Fitting a nanobody to LOB domain-containing protein 23

A glutamate, set on a helix between a phenylalanine and an alanine, marked the site where a nanobody met its target, LOB domain-containing protein 23 of Arabidopsis thaliana. All structures and outcomes here were predicted by computer and were not checked by experiment.

Target sequence: MNPKRCAACKYLRRRCPKDCVFSPYFPPNDPQKFACVHRIYGAGNVSKMLQQLPDQTRAEAVESLCFEAKCRVDDPVYGCVGIIHLLKTQIQKTQNELAKTQAEIAVAQTKLSQTHISDFM

Starting nanobody: DVQLVESGGGLVQAGGSLRLSCAASGFSVNAFDMYWGRQAPGKGREWVSGIYPLSDDTAYASSVKGRFTISRDNAKNTLYLQMNNLKPEDTALYYCAKVSFRGGIPTVYWGQGTQVTVSS

In silico complex, binder last:
Amino acid sequence: MNPKRCAACKYLRRRCPKDCVFSPYFPPNDPQKFACVHRIYGAGNVSKMLQQLPDQTRAEAVESLCFEAKCRVDDPVYGCVGIIHLLKTQIQKTQNELAKTQAEIAVAQTKLSQTHISDFM
Amino acid sequence: DVQLVESGGGLVQAGGSLRLSCAASGFSVNAFDMYWGRQAPGKGREWVSGIYPLSDDTAYASSVKGRFTISRDNAKNTLYLQMNNLKPEDTALYYCAKVSFRGGIPTVYWGQGTQVTVSS
Repeated sequence: MNPKRCAACKYLRRRCPKDCVFSPYFPPNDPQKFACVHRIYGAGNVSKMLQQLPDQTRAEAVESLCFEAKCRVDDPVYGCVGIIHLLKTQIQKTQNELAKTQAEIAVAQTKLSQTHISDFM
Repeated sequence: DVQLVESGGGLVQAGGSLRLSCAASGFSVNAFDMYWGRQAPGKGREWVSGIYPLSDDTAYASSVKGRFTISRDNAKNTLYLQMNNLKPEDTALYYCAKVSFRGGIPTVYWGQGTQVTVSS
């Protein structure tokens, strides 16, 4: 049998045990997922966290931790706060564009009313 | 069944202190980004402070840095915000938040909040 080691065990250069706590969450086709988490938090800390969680809650915790670790690689001081700020900025930009479009519609409606009165009458 | 219950708010004189608590259930506060946010009357939500999973690493908005301290007690599954040298500008509804990423989409779970009012 030649099963692929999970990304965690491959990265750690070890045999993937039968009951590997990492195996369900770190598939071999996404090595960067584990690399980020290991770099920021360490495999030992992640393993302890997973062992302390009920099985049904582990997937959400791993997915969230992986995203948060990636954010911290990209922005070591603020992590996901940086991404939330970026999204907030994009929302503000979109809201400003909407307000501008609404103002342009209002001006056009006023001009259309004036034009209809003067042009057709 | 994620629940976040804030407490410890109240009326305080400028220069005073308050300690807010956020009792969490349905998840481990150690496993997720945990934030404090606030909303002043007539204003949008403002991020105040965060604490990273699995560590004591923290971050603060510039307006509160040096005055506010976020912490958590994993045994009690509770998040705290120690607020010192309070100013009238700190008057707001304060709430804690759990940030979770499902399918690559950030989901923020908010508590109901606790009112903090700072008088001159």

Residues are numbered sequentially along each chain, not by an antibody scheme. That glutamate, the target's Glu68, initially lay against the binder's Asp33 in CDR1 and Tyr52 and Pro53 in CDR2. Each step edited the parent, the best design so far.

Step 1 engineered Y52F and R102N into the binder, giving a far tighter predicted partner. Phe52 gave up tyrosine's hydrogen bonds to the target backbone but nestled against the target's Glu68, Arg72, Tyr78 and Gly79. In CDR3, Asn102 lost arginine's salt bridge to target Glu60. Those polar links were apparently dispensable, though neither edit could be credited alone. Both were kept.

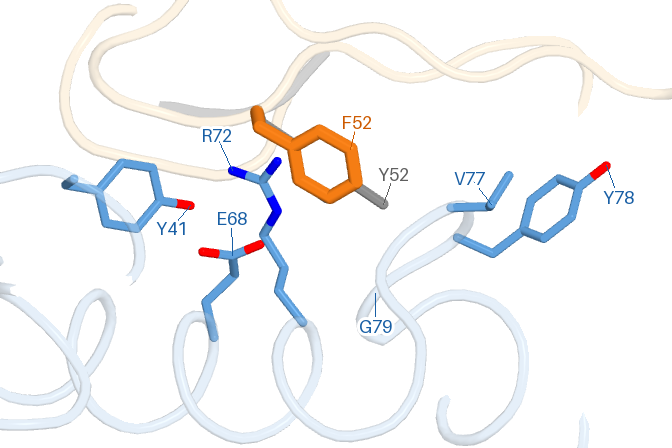
Y52F is shown with the old side chain gray, the new one orange, and target residues including Glu68, Arg72 and Tyr78 blue. Each close-up shows one of several predicted models, with close polar atoms joined by dashes; the text goes by what most predictions agree on, which may be fewer bonds.

Introduced in step 2, P106G and V108W in CDR3 were a slight improvement for predicted binding. Gly106 abandoned proline's contact with the target's Ile84 and Leu87, while Trp108 only grazed that isoleucine. These contacts did not clearly explain the gain. Both edits were carried forward.

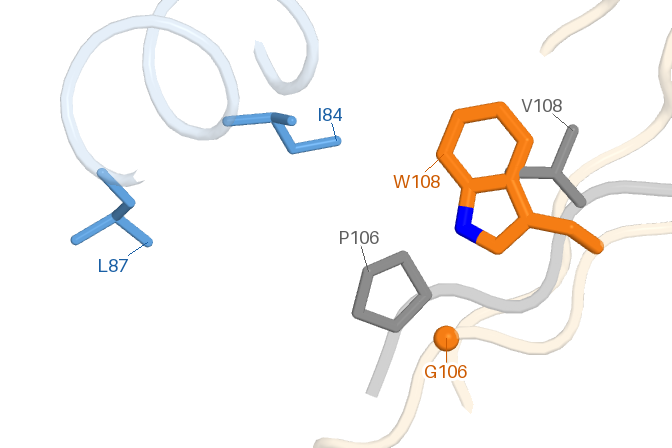
P106G and V108W are shown with the target's Ile84 and Leu87.

With F32Q in place in step 3, the binder was predicted to match the parent. In CDR1, Phe32 had covered the target's Glu60, Ala61 and Ser64, whereas glutamine reached only Ser64. New contacts from the binder's Phe101 to target Glu60 and Glu63 may have compensated. The parent stayed.

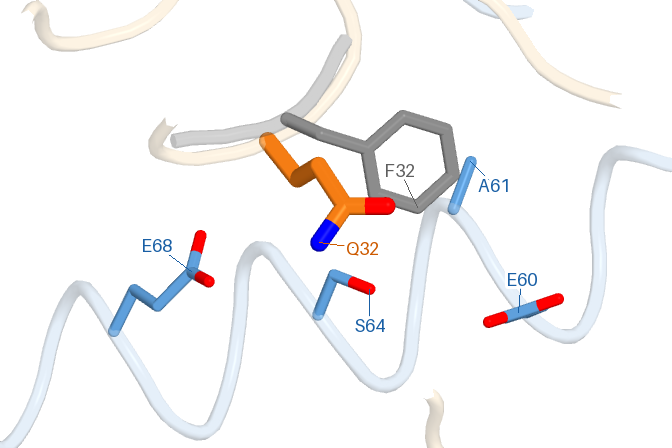
F32Q is shown with the target's Glu60, Ala61, Ser64 and Glu68.

Step 4 evaluated F52E, and the result was a far looser binder in the prediction. No reliable docking emerged, and the edit was dropped. Replacing a packed ring with a negative charge near target Glu68 plausibly cost nonpolar contact and added repulsion.

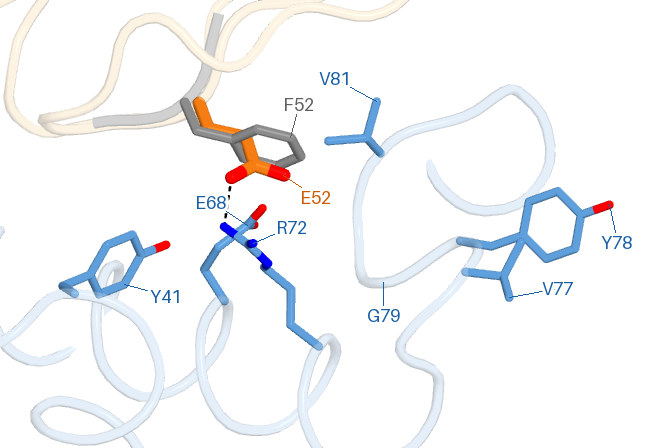
F52E is shown with target residues including Glu68, Arg72 and Tyr78.

Step 5 combined A31F, S55Y, K98N and F101T, making a far looser predicted partner. In the parent, Ala31 touched target Met49, Ser55 brushed target Arg72, Lys98 paired with target Glu60, and Phe101 rested on the target's Phe67 and Cys80. The variant could not be placed with confidence and was discarded. Losing the salt bridge or the ring could have mattered, but no cause was isolated.

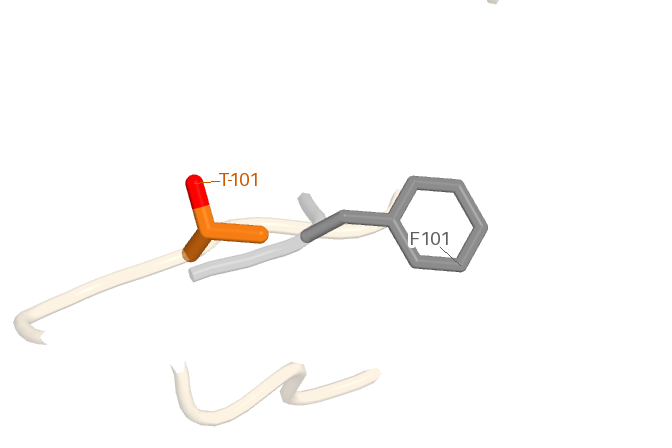
F101T is shown with the old binder laid onto the new pose and no target residue near enough to draw.

Introduced in step 6, P53S was a setback for predicted binding. Proline had fitted against the target's Tyr41 and Leu65, while serine hydrogen-bonded to Tyr41 and Glu68. The new bonds apparently did not repay the loss of proline's packing or rigidity, and the parent stood.

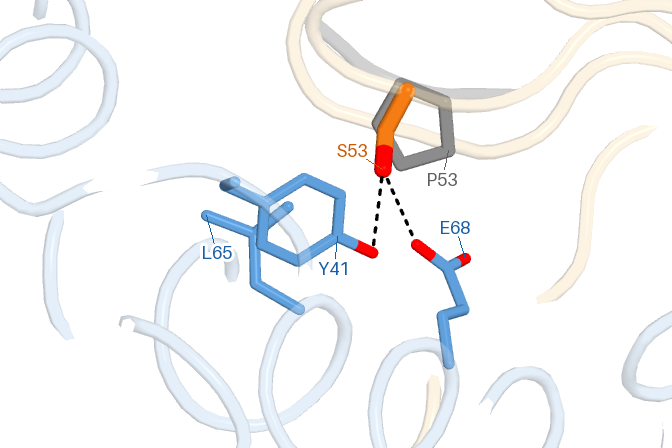
P53S is shown with the target's Tyr41, Leu65 and Glu68.

With F32M in place in step 7, the modelled binder fell far short of the parent. The ring that lay over the target's Glu60, Ala61 and Ser64 was gone, and no dependable complex formed. Because glutamine had been tolerated here, losing the ring could not by itself explain the result. Phe32 remained in the binder.

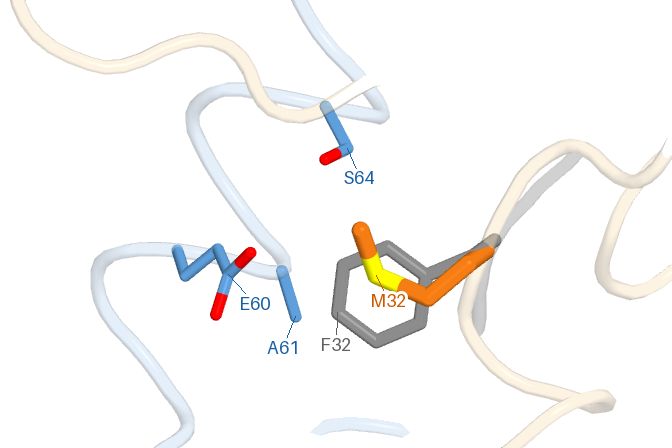
F32M is shown with the target's Glu60, Ala61 and Ser64.

Step 8 evaluated F52R and F101Y, and the computed binding was far looser. Two closely packed binder rings gave way to a charged chain and a hydroxyl-bearing ring, and the binder's placement became uncertain. Added polarity at either position might have been responsible. Neither edit was kept.

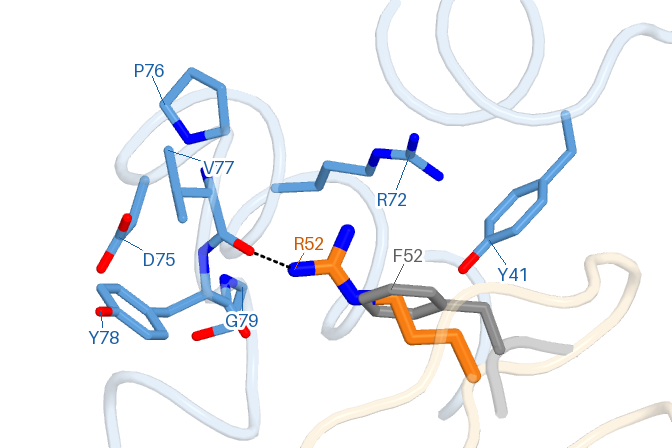
F52R is shown with target residues including Tyr41, Arg72, Asp75 and Tyr78.

Step 9 engineered in P53A and G106P, giving a looser predicted partner. Ala53 only skimmed the target's Tyr41 and Leu65, where proline had sat snugly, and the restored Pro106 found no lasting contact. As with serine, this suggested that the current pose favored proline at binder position 53. The parent was unchanged.

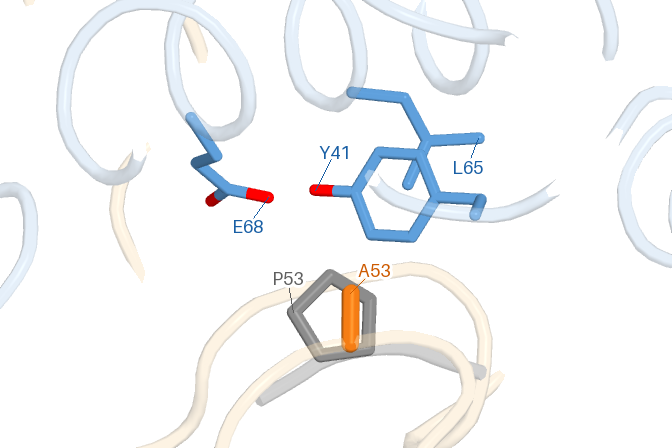
P53A is shown with the target's Tyr41, Leu65 and Glu68.

Introduced in step 10, D33L, P53A, D57I and W108V were an improvement for predicted binding. Asp33 had held a negative charge beside the target's Glu68; leucine removed it and lay against both Glu68 and Leu87. The backbones of Leu33 and Ala53 hydrogen-bonded to that glutamate. In CDR2, Ile57 exchanged aspartate's salt bridge with target Arg72 for contact with Cys80, while the binder's Val108 had no steady partner.

The binder also shifted, bringing its Phe52 onto the target's Cys80, Ile83 and Ile84. Relief of charge repulsion was a plausible contributor, and the new pose may have accommodated Ala53, but the edits were not separated. All four entered the parent.

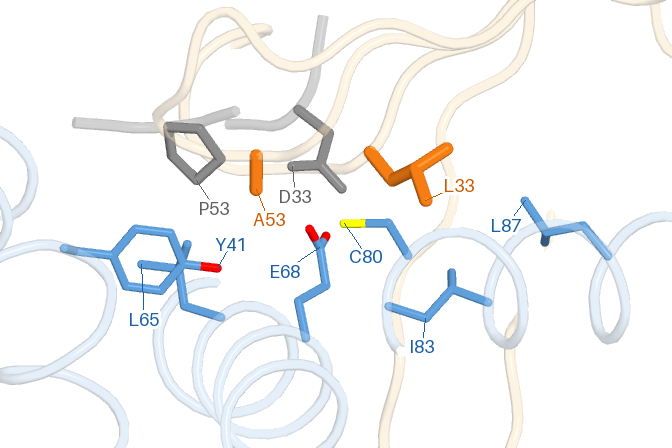
P53A and D33L are shown with target residues including Tyr41, Glu68 and Leu87.

With I57Y and V99K in place in step 11, the binder was predicted to underperform the parent by a wide margin. Tyr57 still met target Cys80. In CDR3, Lys99 kept valine's contact with target Leu87 and added a hydrogen bond to Gln90, but the binder's Ala53 lost its bond to target Glu68. A charge beside leucine, or extra bulk at position 57, may have been costly. Both edits were dropped.

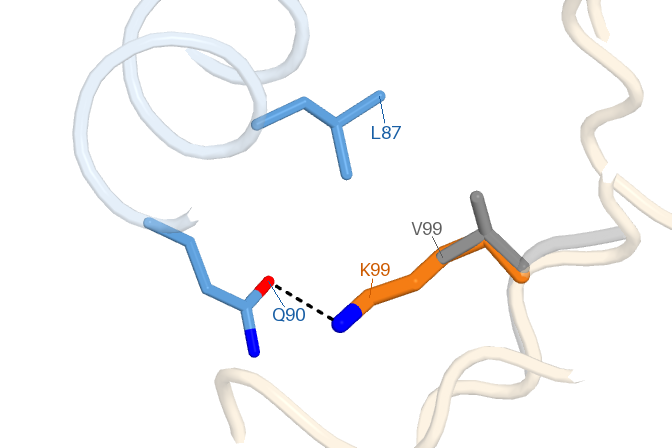
V99K is shown with the target's Leu87 and Gln90.

Step 12 evaluated A31V and F52M, and the result was a looser binder in the prediction. Val31 still touched target Met49, and Met52 still reached the target's Cys80, Ile83 and Ile84, but the binder's Leu54 slipped from target Asn45 and Val46. Perhaps valine nudged the neighboring loop, or flexible methionine fitted less well than a flat ring. The parent stayed.

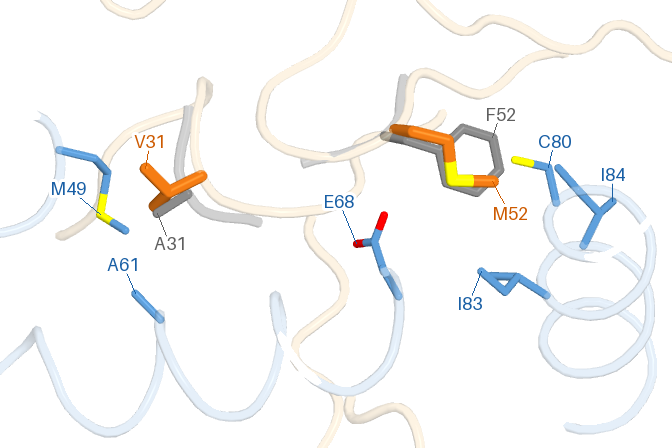
F52M and A31V are shown with target residues including Met49, Cys80, Ile83 and Ile84.

Step 13 engineered Y35L into CDR1, giving a slightly tighter predicted partner. Tyrosine had leaned on target Ile91, whereas leucine only brushed Leu87. The smaller side chain may have let others settle, since the binder's Phe101 now reached target Leu87, and its framework Trp110 replaced Trp47 against target Ile91. The edit was kept.

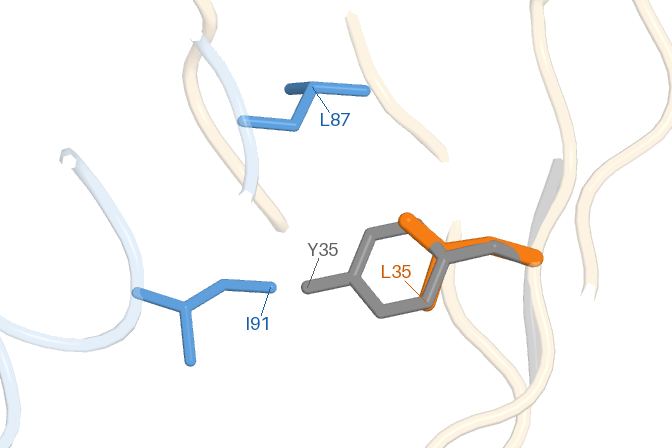
Y35L is shown with the target's Leu87 and Ile91.

Introduced in step 14, L35Y and F101Y were a large setback for predicted binding. Tyr35 regained target Ile91, while Tyr101 kept most of phenylalanine's contacts but lost target Leu87. Since L35Y merely undid a slight gain, the hydroxyl at position 101, among largely nonpolar neighbors, was the likelier cause. Neither edit was retained.

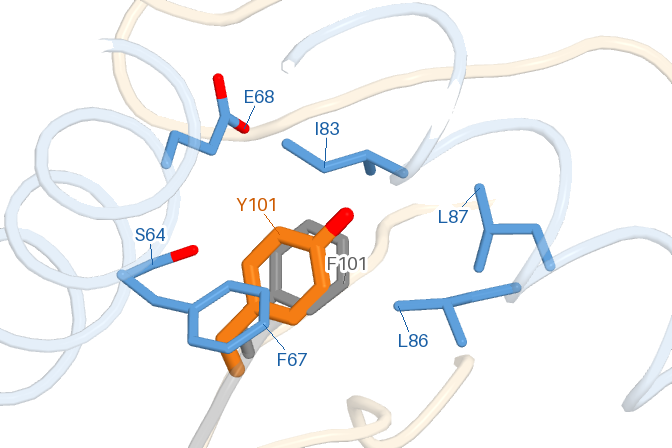
F101Y is shown with target residues including Ser64, Phe67, Ile83 and Leu87.

With F52A in place in step 15, the modelled binder underperformed the parent. Alanine touched target Cys80 but could not reach Ile83 or Ile84, and the binder's Leu33 lost its packing as well. The ring, which seemed to fill this hydrophobic patch, remained in the parent.

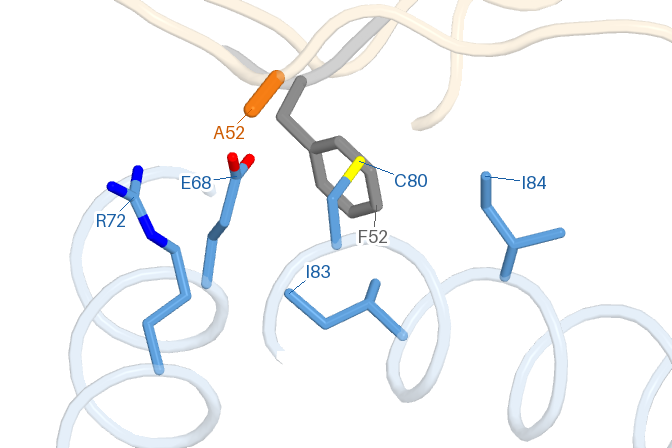
F52A is shown with target residues including Cys80, Ile83 and Ile84.

Step 16 evaluated I105V and G106P, and the computed binding was about as tight as the parent's. Val105 lost isoleucine's glancing touch on target Gln90. Pro106, which lacks a backbone amide hydrogen, traded glycine's hydrogen bond to Gln90 for packing against the target's Leu86 and Gln90. The exchange appeared even, and the parent stood.

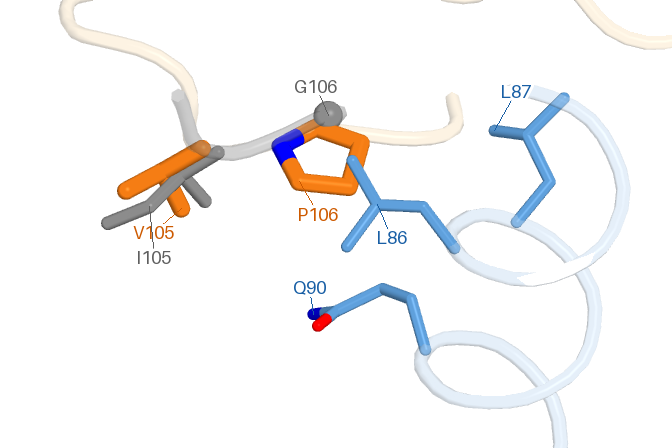
G106P and I105V are shown with the target's Leu86, Leu87 and Gln90.

The best design was therefore that of step 13, carrying D33L, Y35L, Y52F, P53A, D57I, R102N and P106G. Its interface was modelled with confidence, and its predicted binding was far better than the starting nanobody's.

Final nanobody: DVQLVESGGGLVQAGGSLRLSCAASGFSVNAFLMLWGRQAPGKGREWVSGIFALSDITAYASSVKGRFTISRDNAKNTLYLQMNNLKPEDTALYYCAKVSFNGGIGTVYWGQGTQVTVSS

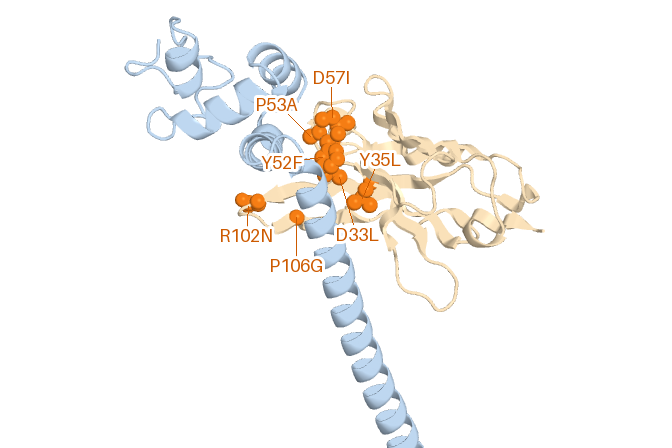
The final complex is shown with the target pale blue, the binder pale orange, and side chains that differ from the start as orange spheres.

Overall, the predictions favored nonpolar side chains over the target's helices. Phenylalanine suited binder position 52, against the target's Cys80, Ile83 and Ile84, and position 101, against its Phe67, Ile83 and Leu87. Target Glu68 was met by an uncharged Leu33 and the backbone of Ala53, and leucine was slightly preferred to tyrosine at binder position 35. The binder's Leu54 covered the target patch around Tyr41 and Met49, while its Lys98 and Ser100 gave target Glu60 polar partners, though none of these was tested alone. The predictions disfavored a charged or small residue at binder position 52 and methionine at 32. Less certainly, because the edits came in groups, they argued against an acid at 33, lysine at 99 and a hydroxyl-bearing side chain at 101.